# Fitting an antibody to a Streptomyces beta-sandwich

This antibody Fv covers a patch of strands and loops, dotted with arginines, on a polysaccharide lyase beta-sandwich domain-containing protein from an unclassified Streptomyces. All structures and binding changes here come from computer predictions, not measurements.

Target: MCIRDRLAAAPPVELVADSTAVHAVRRGADGLLAANFWRAGSARELRCDGPASVLVRPKGRTVAIALSDPTQLRSTVVVELAGRGLTLASGGPRVSAARTPGGIRITADTSGLNGATLDLTLKRS

Starting Fv: VH: QVQLVQSGSELKKPGASVKVSCKASGYTFTVGFMHWVRQAPGQGLEWMGWIETGSGETTYADDFKGRFVFSLDTSVSTAYLQISSLKAEDTAVYYCARSKYLGVGILYWGQGTLVTVSS VL: DIVMTQSPLSLPVTPGEPASISCKSSQSLKQGLLGDNALAWYLQKPGQSPQLLIYWADDRASGVPDRFSGSGSGTDFTLKISRVEAEDVGVYYCKQGLLRSAFGQGTKLEIK

Backbone model:
Amino acid sequence: MCIRDRLAAAPPVELVADSTAVHAVRRGADGLLAANFWRAGSARELRCDGPASVLVRPKGRTVAIALSDPTQLRSTVVVELAGRGLTLASGGPRVSAARTPGGIRITADTSGLNGATLDLTLKRS
Amino acid sequence: QVQLVQSGSELKKPGASVKVSCKASGYTFTVGFMHWVRQAPGQGLEWMGWIETGSGETTYADDFKGRFVFSLDTSVSTAYLQISSLKAEDTAVYYCARSKYLGVGILYWGQGTLVTVSS
Amino acid sequence: DIVMTQSPLSLPVTPGEPASISCKSSQSLKQGLLGDNALAWYLQKPGQSPQLLIYWADDRASGVPDRFSGSGSGTDFTLKISRVEAEDVGVYYCKQGLLRSAFGQGTKLEIK
């Protein structure tokens, strides 16, 4: 990193992943993570099992997640997020979760949503 | 049971190449990260980098950029470490080790492969 | 890159006594997307592969006895063993574990 890059101020958006599987950015102001998965892959602590659009908004003790299947071809989307003390706080009947070592696995029924967004909230201890 | 089984020890001359294999079982191979870790005789652990097994994306520690190459054969659930232009200081045990996520420690380790580089 | 520095490097302990190992990083390890500390502790027993003890600085891995505890945040971290047993002999490593990793130098714990 040259000094010119350092002096350009912290970018408002950080590239978190740029692979054949996923493009993901993080907004510096509030830590919003926006990830587009073309297939199964990871963006740091976030993983998805296939095509999906995933937004992660940390806000104090809560984490808001919005997800969709823009292909409209999936019936189930599995998202995993690593983090300390995560549990599902709300998400409705289409969303279930299981704790994993160091994180949480979220299973979302996207069938019949036609690409519409599914919202859920995790809490952190 | 998650298992990582590595290929056997290797004895090589300086300038040669070696390819260490790490065969995984007991989990979905294309989920997570395969780390490679070096331990020279009597020394501590050195993190060499990882390969994400679903995408093939790699990250190498600075000291391991160049002669060290991670690769995969997903059809047989196997990760590889190739070391070219072997030097005497490459003599070490090489571990493969798997984590499901970055940031959460590395839970599963192979048994290690001793590579000896000697004239 | 982040340098991990452990102390002490050698730790002789009488069985039943406590032990404490320090790990310092050159930069903050609050590197998780959610601000968590990307710090883990490992034990390598003689002749064995390393085994995970602690992740996220203070979470015990499954099967690790509760006499092992981790603490700290940012750049300063500690592993404590409340009562050392003979089976705890080996080399302890801290490791930062996000995108790029580094191990500490190791602390050899020995029974006197």

Numbering is sequential along each chain. Binder residues carry VH or VL, and the rest belong to the target. Each variant is built on, and compared with, the best design so far: the template.

## CDR-H1 and CDR-L1

VH T30 grazes R47, while VL L34 packs against P58, V63, L86 and R124. Do VH T30F and VL L34Q help or hinder binding?

Prediction: They hinder it. The phenylalanine finds no lasting contact, the glutamine keeps only R124, and the pose shifts. Losing the hydrophobic contacts may be the cost.

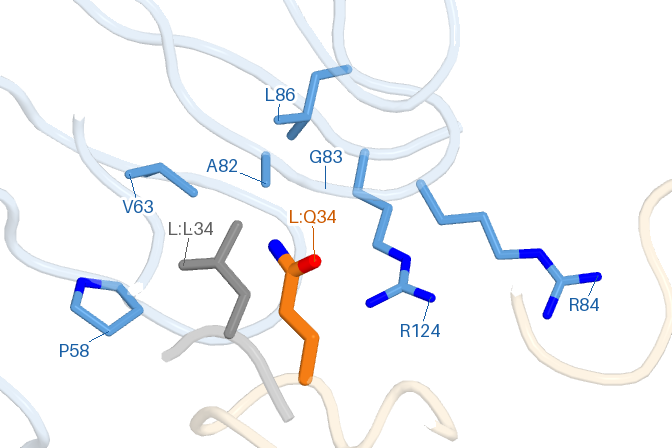
VL L34Q near P58, V63, L86 and R124, with the old side chain gray, the new one orange and target residues blue. Here and below, any dashes link polar atoms that lie close in one sampled model; the text follows the consensus of the predictions, so the two can differ.

VL D36 lies against R84 and hydrogen-bonds to its backbone. What follows from VL D36E together with VL L34M, at that same leucine?

Prediction: Probably far weaker engagement. No reliable pose emerges, so there are no contacts to explain it.

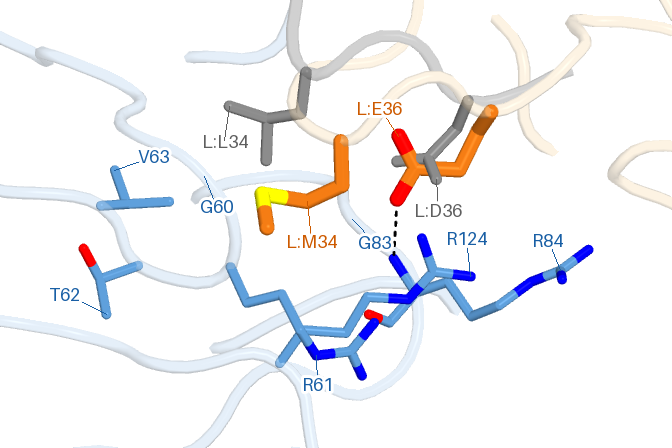
VL L34M and VL D36E near V63, R84 and R124.

## The heavy-chain loops

VH V31 rests on R47, and VH V104 on G102. What do VH V31S and VH V104A do to affinity?

Prediction: They raise it. The serine only brushes R47 and E80, the alanine keeps G102, and VH Y101 gains G103. Smaller side chains may let CDR-H3 settle closer. Both mutations enter the template.

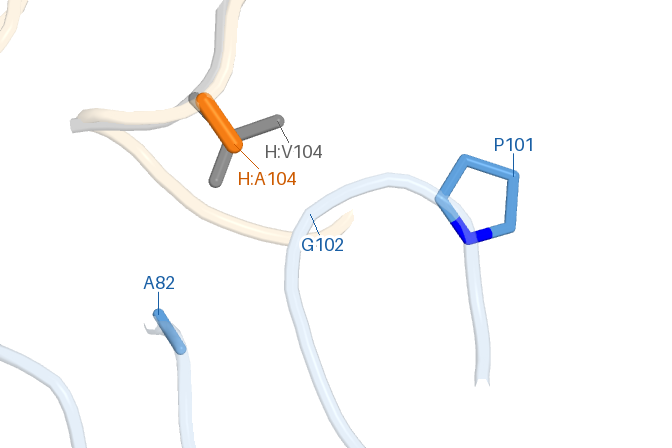
VH V104A near A82, P101 and G102.

The backbone of VH G54 hydrogen-bonds to R39. Is binding up, down or flat after VH G54A?

Prediction: Up. That bond gives way to packing on A40, and VH Y101 gains a hydrogen bond to the I104 backbone. The methyl probably fills a little space and steadies the loop. This variant becomes the template.

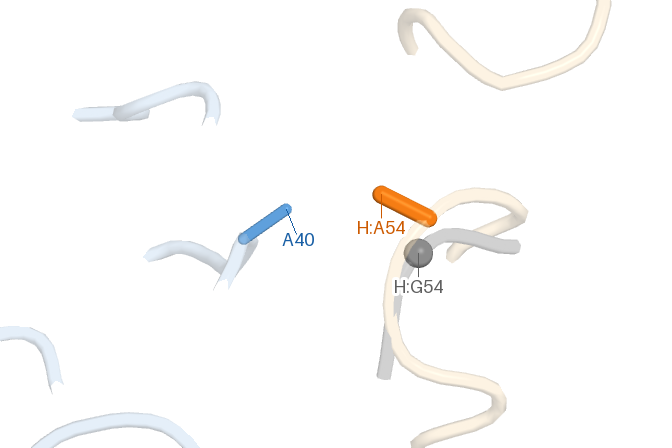
VH G54A beside A40.

## Around E45, A82 and R84

VL L33 packs on E45, V56, P58 and L81, and VL D59 forms a salt bridge with R84. Are VL L33M and VL D59W a help, a hindrance or neither?

Prediction: Neither, really, so the template stays. Methionine swaps L81 for V63, and tryptophan lies against R84 and G85. Packing may make up for the lost charge pair.

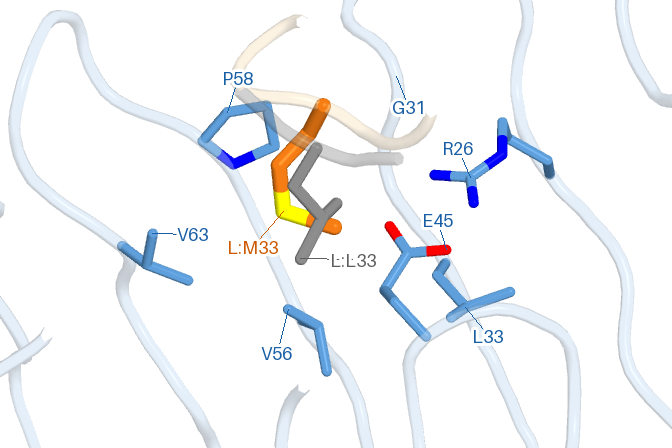
VL L33M near E45, V56, P58 and V63.

VH Y101 packs on L81, A82, G102 and G103, and hydrogen-bonds to T100 and the I104 backbone. How does VH Y101V affect engagement?

Prediction: It probably weakens it. Valine touches E45, R47 and A82 but makes neither hydrogen bond. This site seems to need the reach of the ring and its hydroxyl.

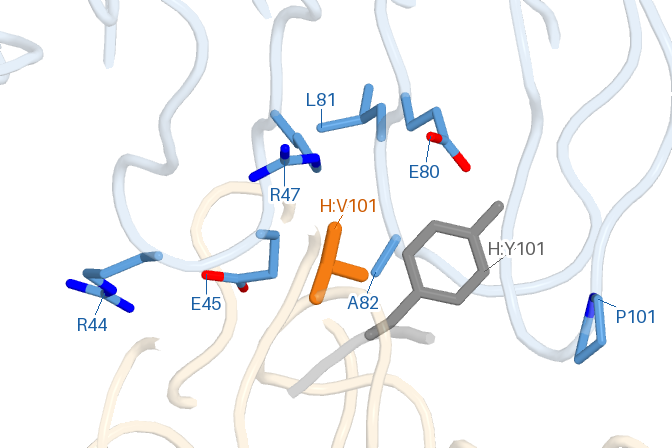
VH Y101V near E45, R47 and A82.

## CDR-H2 and the S42 region

VH E52 packs on G41 and S42, hydrogen-bonding to the latter's side chain and backbone. VH E57 touches S19. What happens to affinity with VH E52D and VH E57S?

Prediction: Little changes, and neither is kept. Aspartate still bonds to S42 and pairs with R47, perhaps offsetting its shorter reach. The serine hardly meets S19.

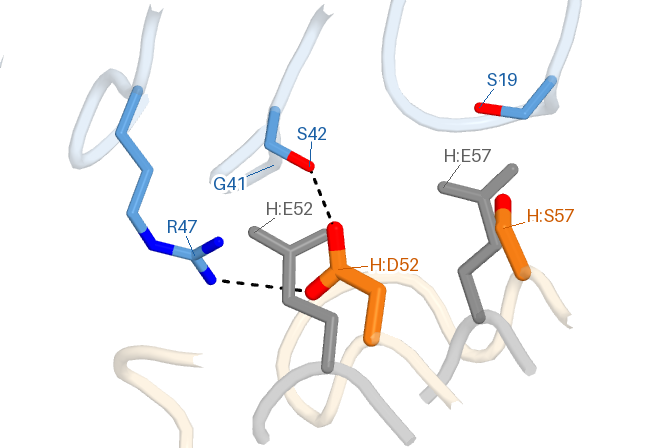
VH E52D and VH E57S near S19, S42 and R47.

Now VH E52D, at the S42 contact, comes with VL D59Y, at the R84 salt bridge. Up, down or flat?

Prediction: Flat. The aspartate again holds S42 and R47, and tyrosine packs on R84. That salt bridge looks replaceable by an aromatic ring.

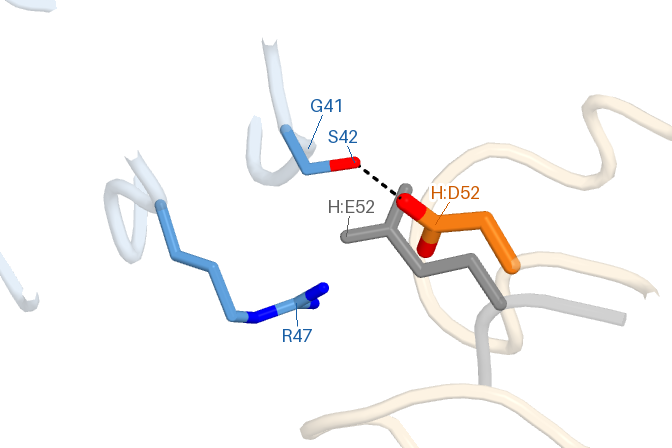
VH E52D near G41, S42 and R47.

VH S55 skims A21, A40 and G41, and VL L33 sits against E45, V56, P58 and L81. What is the verdict on VH S55P with VL L33I?

Prediction: Neither help nor hindrance. Proline packs on A21. Isoleucine, like methionine, reaches V63 and keeps the backbone bond to E45, suggesting that several hydrophobic shapes fit. The template stands.

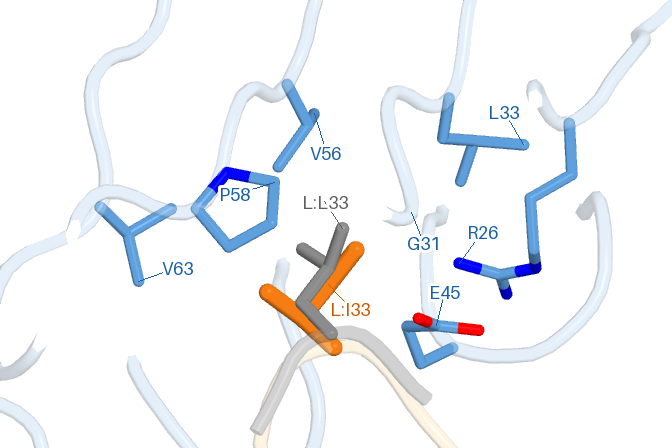
VL L33I near E45, V56, P58 and V63.

## Across both chains

VH L102 barely reaches A82, while VL L34 now packs on V63 and R124. What do VH L102G and VL L34V mean for engagement?

Prediction: Probably a large loss. Valine keeps only R124, glycine just grazes R44, and VL L33 loses its bond to E45. A poorer fit in CDR-L1 or a looser CDR-H3 could be responsible.

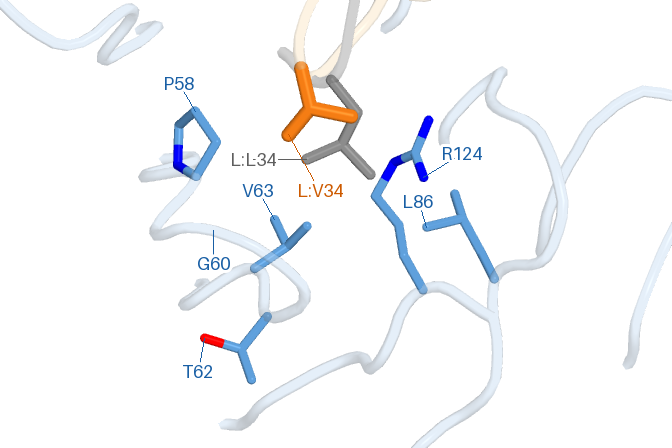
VL L34V near V63, L86 and R124.

VH E52 holds S42, and VL D36 contacts R84 and now forms a salt bridge with R124. What do VH E52V and VL D36N do to affinity?

Prediction: They lower it sharply. Valine makes no stable contact, and asparagine keeps R84 but loses the salt bridge. Removing two acids probably suits this arginine-rich surface badly, though their shares are unknown.

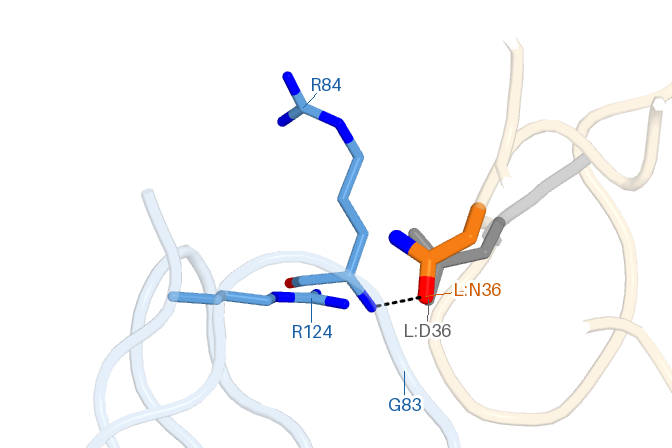
VL D36N near G83, R84 and R124.

VH F33 packs on R47, and the framework residue VL Y55 on G102. Which way does binding go after VH F33W and VL Y55R?

Prediction: Far down. Tryptophan touches S42 and R47, arginine moves to P101, and VL D59 loses its R84 salt bridge. Extra bulk or the new positive charge may disturb the fit.

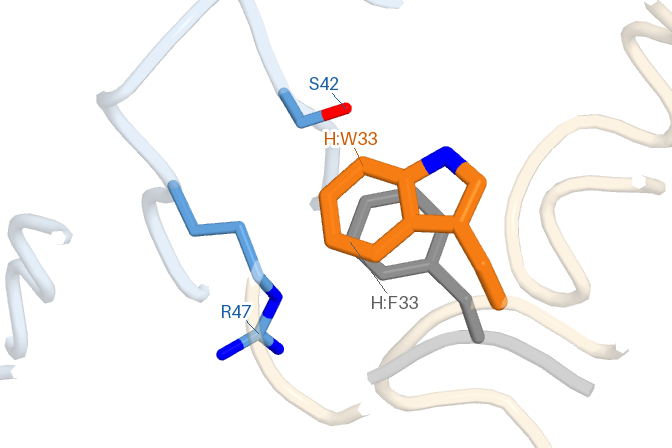
VH F33W near S42 and R47.

VH Y101 spans L81, A82 and the T100 loop, while VH E52 bonds to S42. Does VH Y101A with VH E52D help or hinder?

Prediction: It hinders. Alanine scarcely touches E80 and T100, aspartate keeps only a salt bridge to R47, and the pose shifts. Since VH E52D is tolerated in other variants, the missing tyrosine is the likelier cause.

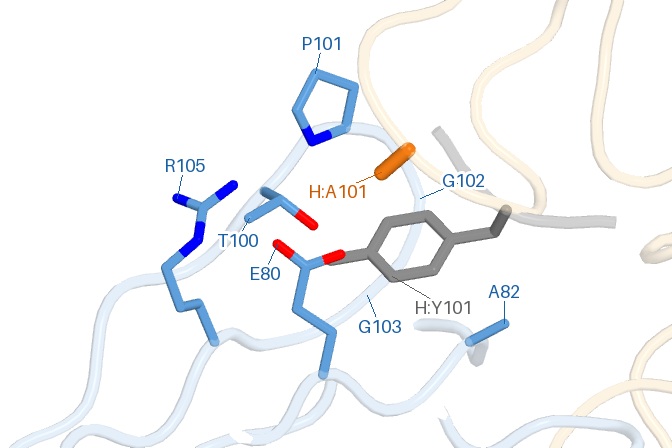
VH Y101A near E80, A82, T100 and G102.

VH L107 has no persistent target contact, and VL G32 lightly touches R26 and E45. How does engagement respond to VH L107N and VL G32K?

Prediction: It probably strengthens. Lysine packs on R26, asparagine stays clear of the target, and VH K100 gains T100. The added packing may help, but the contacts do not settle which mutation matters. Both are kept.

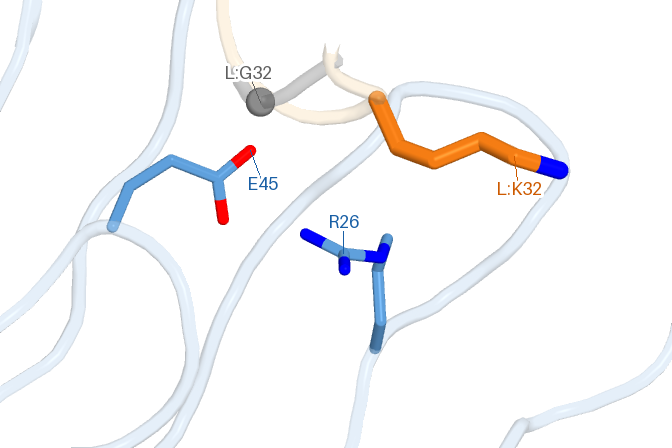
VL G32K near R26 and E45.

## What this surface wants

The best design carries VH V31S, G54A, V104A and L107N, plus VL G32K. It has a confidently modelled interface and is predicted to bind far better than the start.

Final Fv: VH: QVQLVQSGSELKKPGASVKVSCKASGYTFTSGFMHWVRQAPGQGLEWMGWIETASGETTYADDFKGRFVFSLDTSVSTAYLQISSLKAEDTAVYYCARSKYLGAGINYWGQGTLVTVSS VL: DIVMTQSPLSLPVTPGEPASISCKSSQSLKQKLLGDNALAWYLQKPGQSPQLLIYWADDRASGVPDRFSGSGSGTDFTLKISRVEAEDVGVYYCKQGLLRSAFGQGTKLEIK

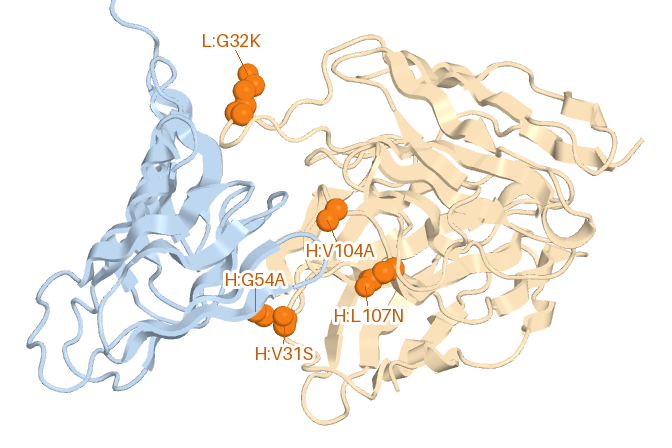
The final complex, with the target pale blue, the binder pale orange and changed side chains as orange spheres.

The predictions favor tyrosine at VH 101, reaching E80, A82 and T100, and an acid at VH 52 for S42. They favor a sizeable hydrophobic side chain at VL 33 and leucine at VL 34, although every replacement of VL L34 comes with a second mutation. VL D36, W56 and D58 hold the R84 loop, while VL 59 accepts aspartate or an aromatic ring.

Small side chains suit VH 31, 54 and 104, and lysine at VL 32 does well alongside asparagine at VH 107. The predictions argue against shrinking VH Y101, removing the acids at VH 52 and VL 36 together, or pairing tryptophan at VH 33 with arginine at VL 55.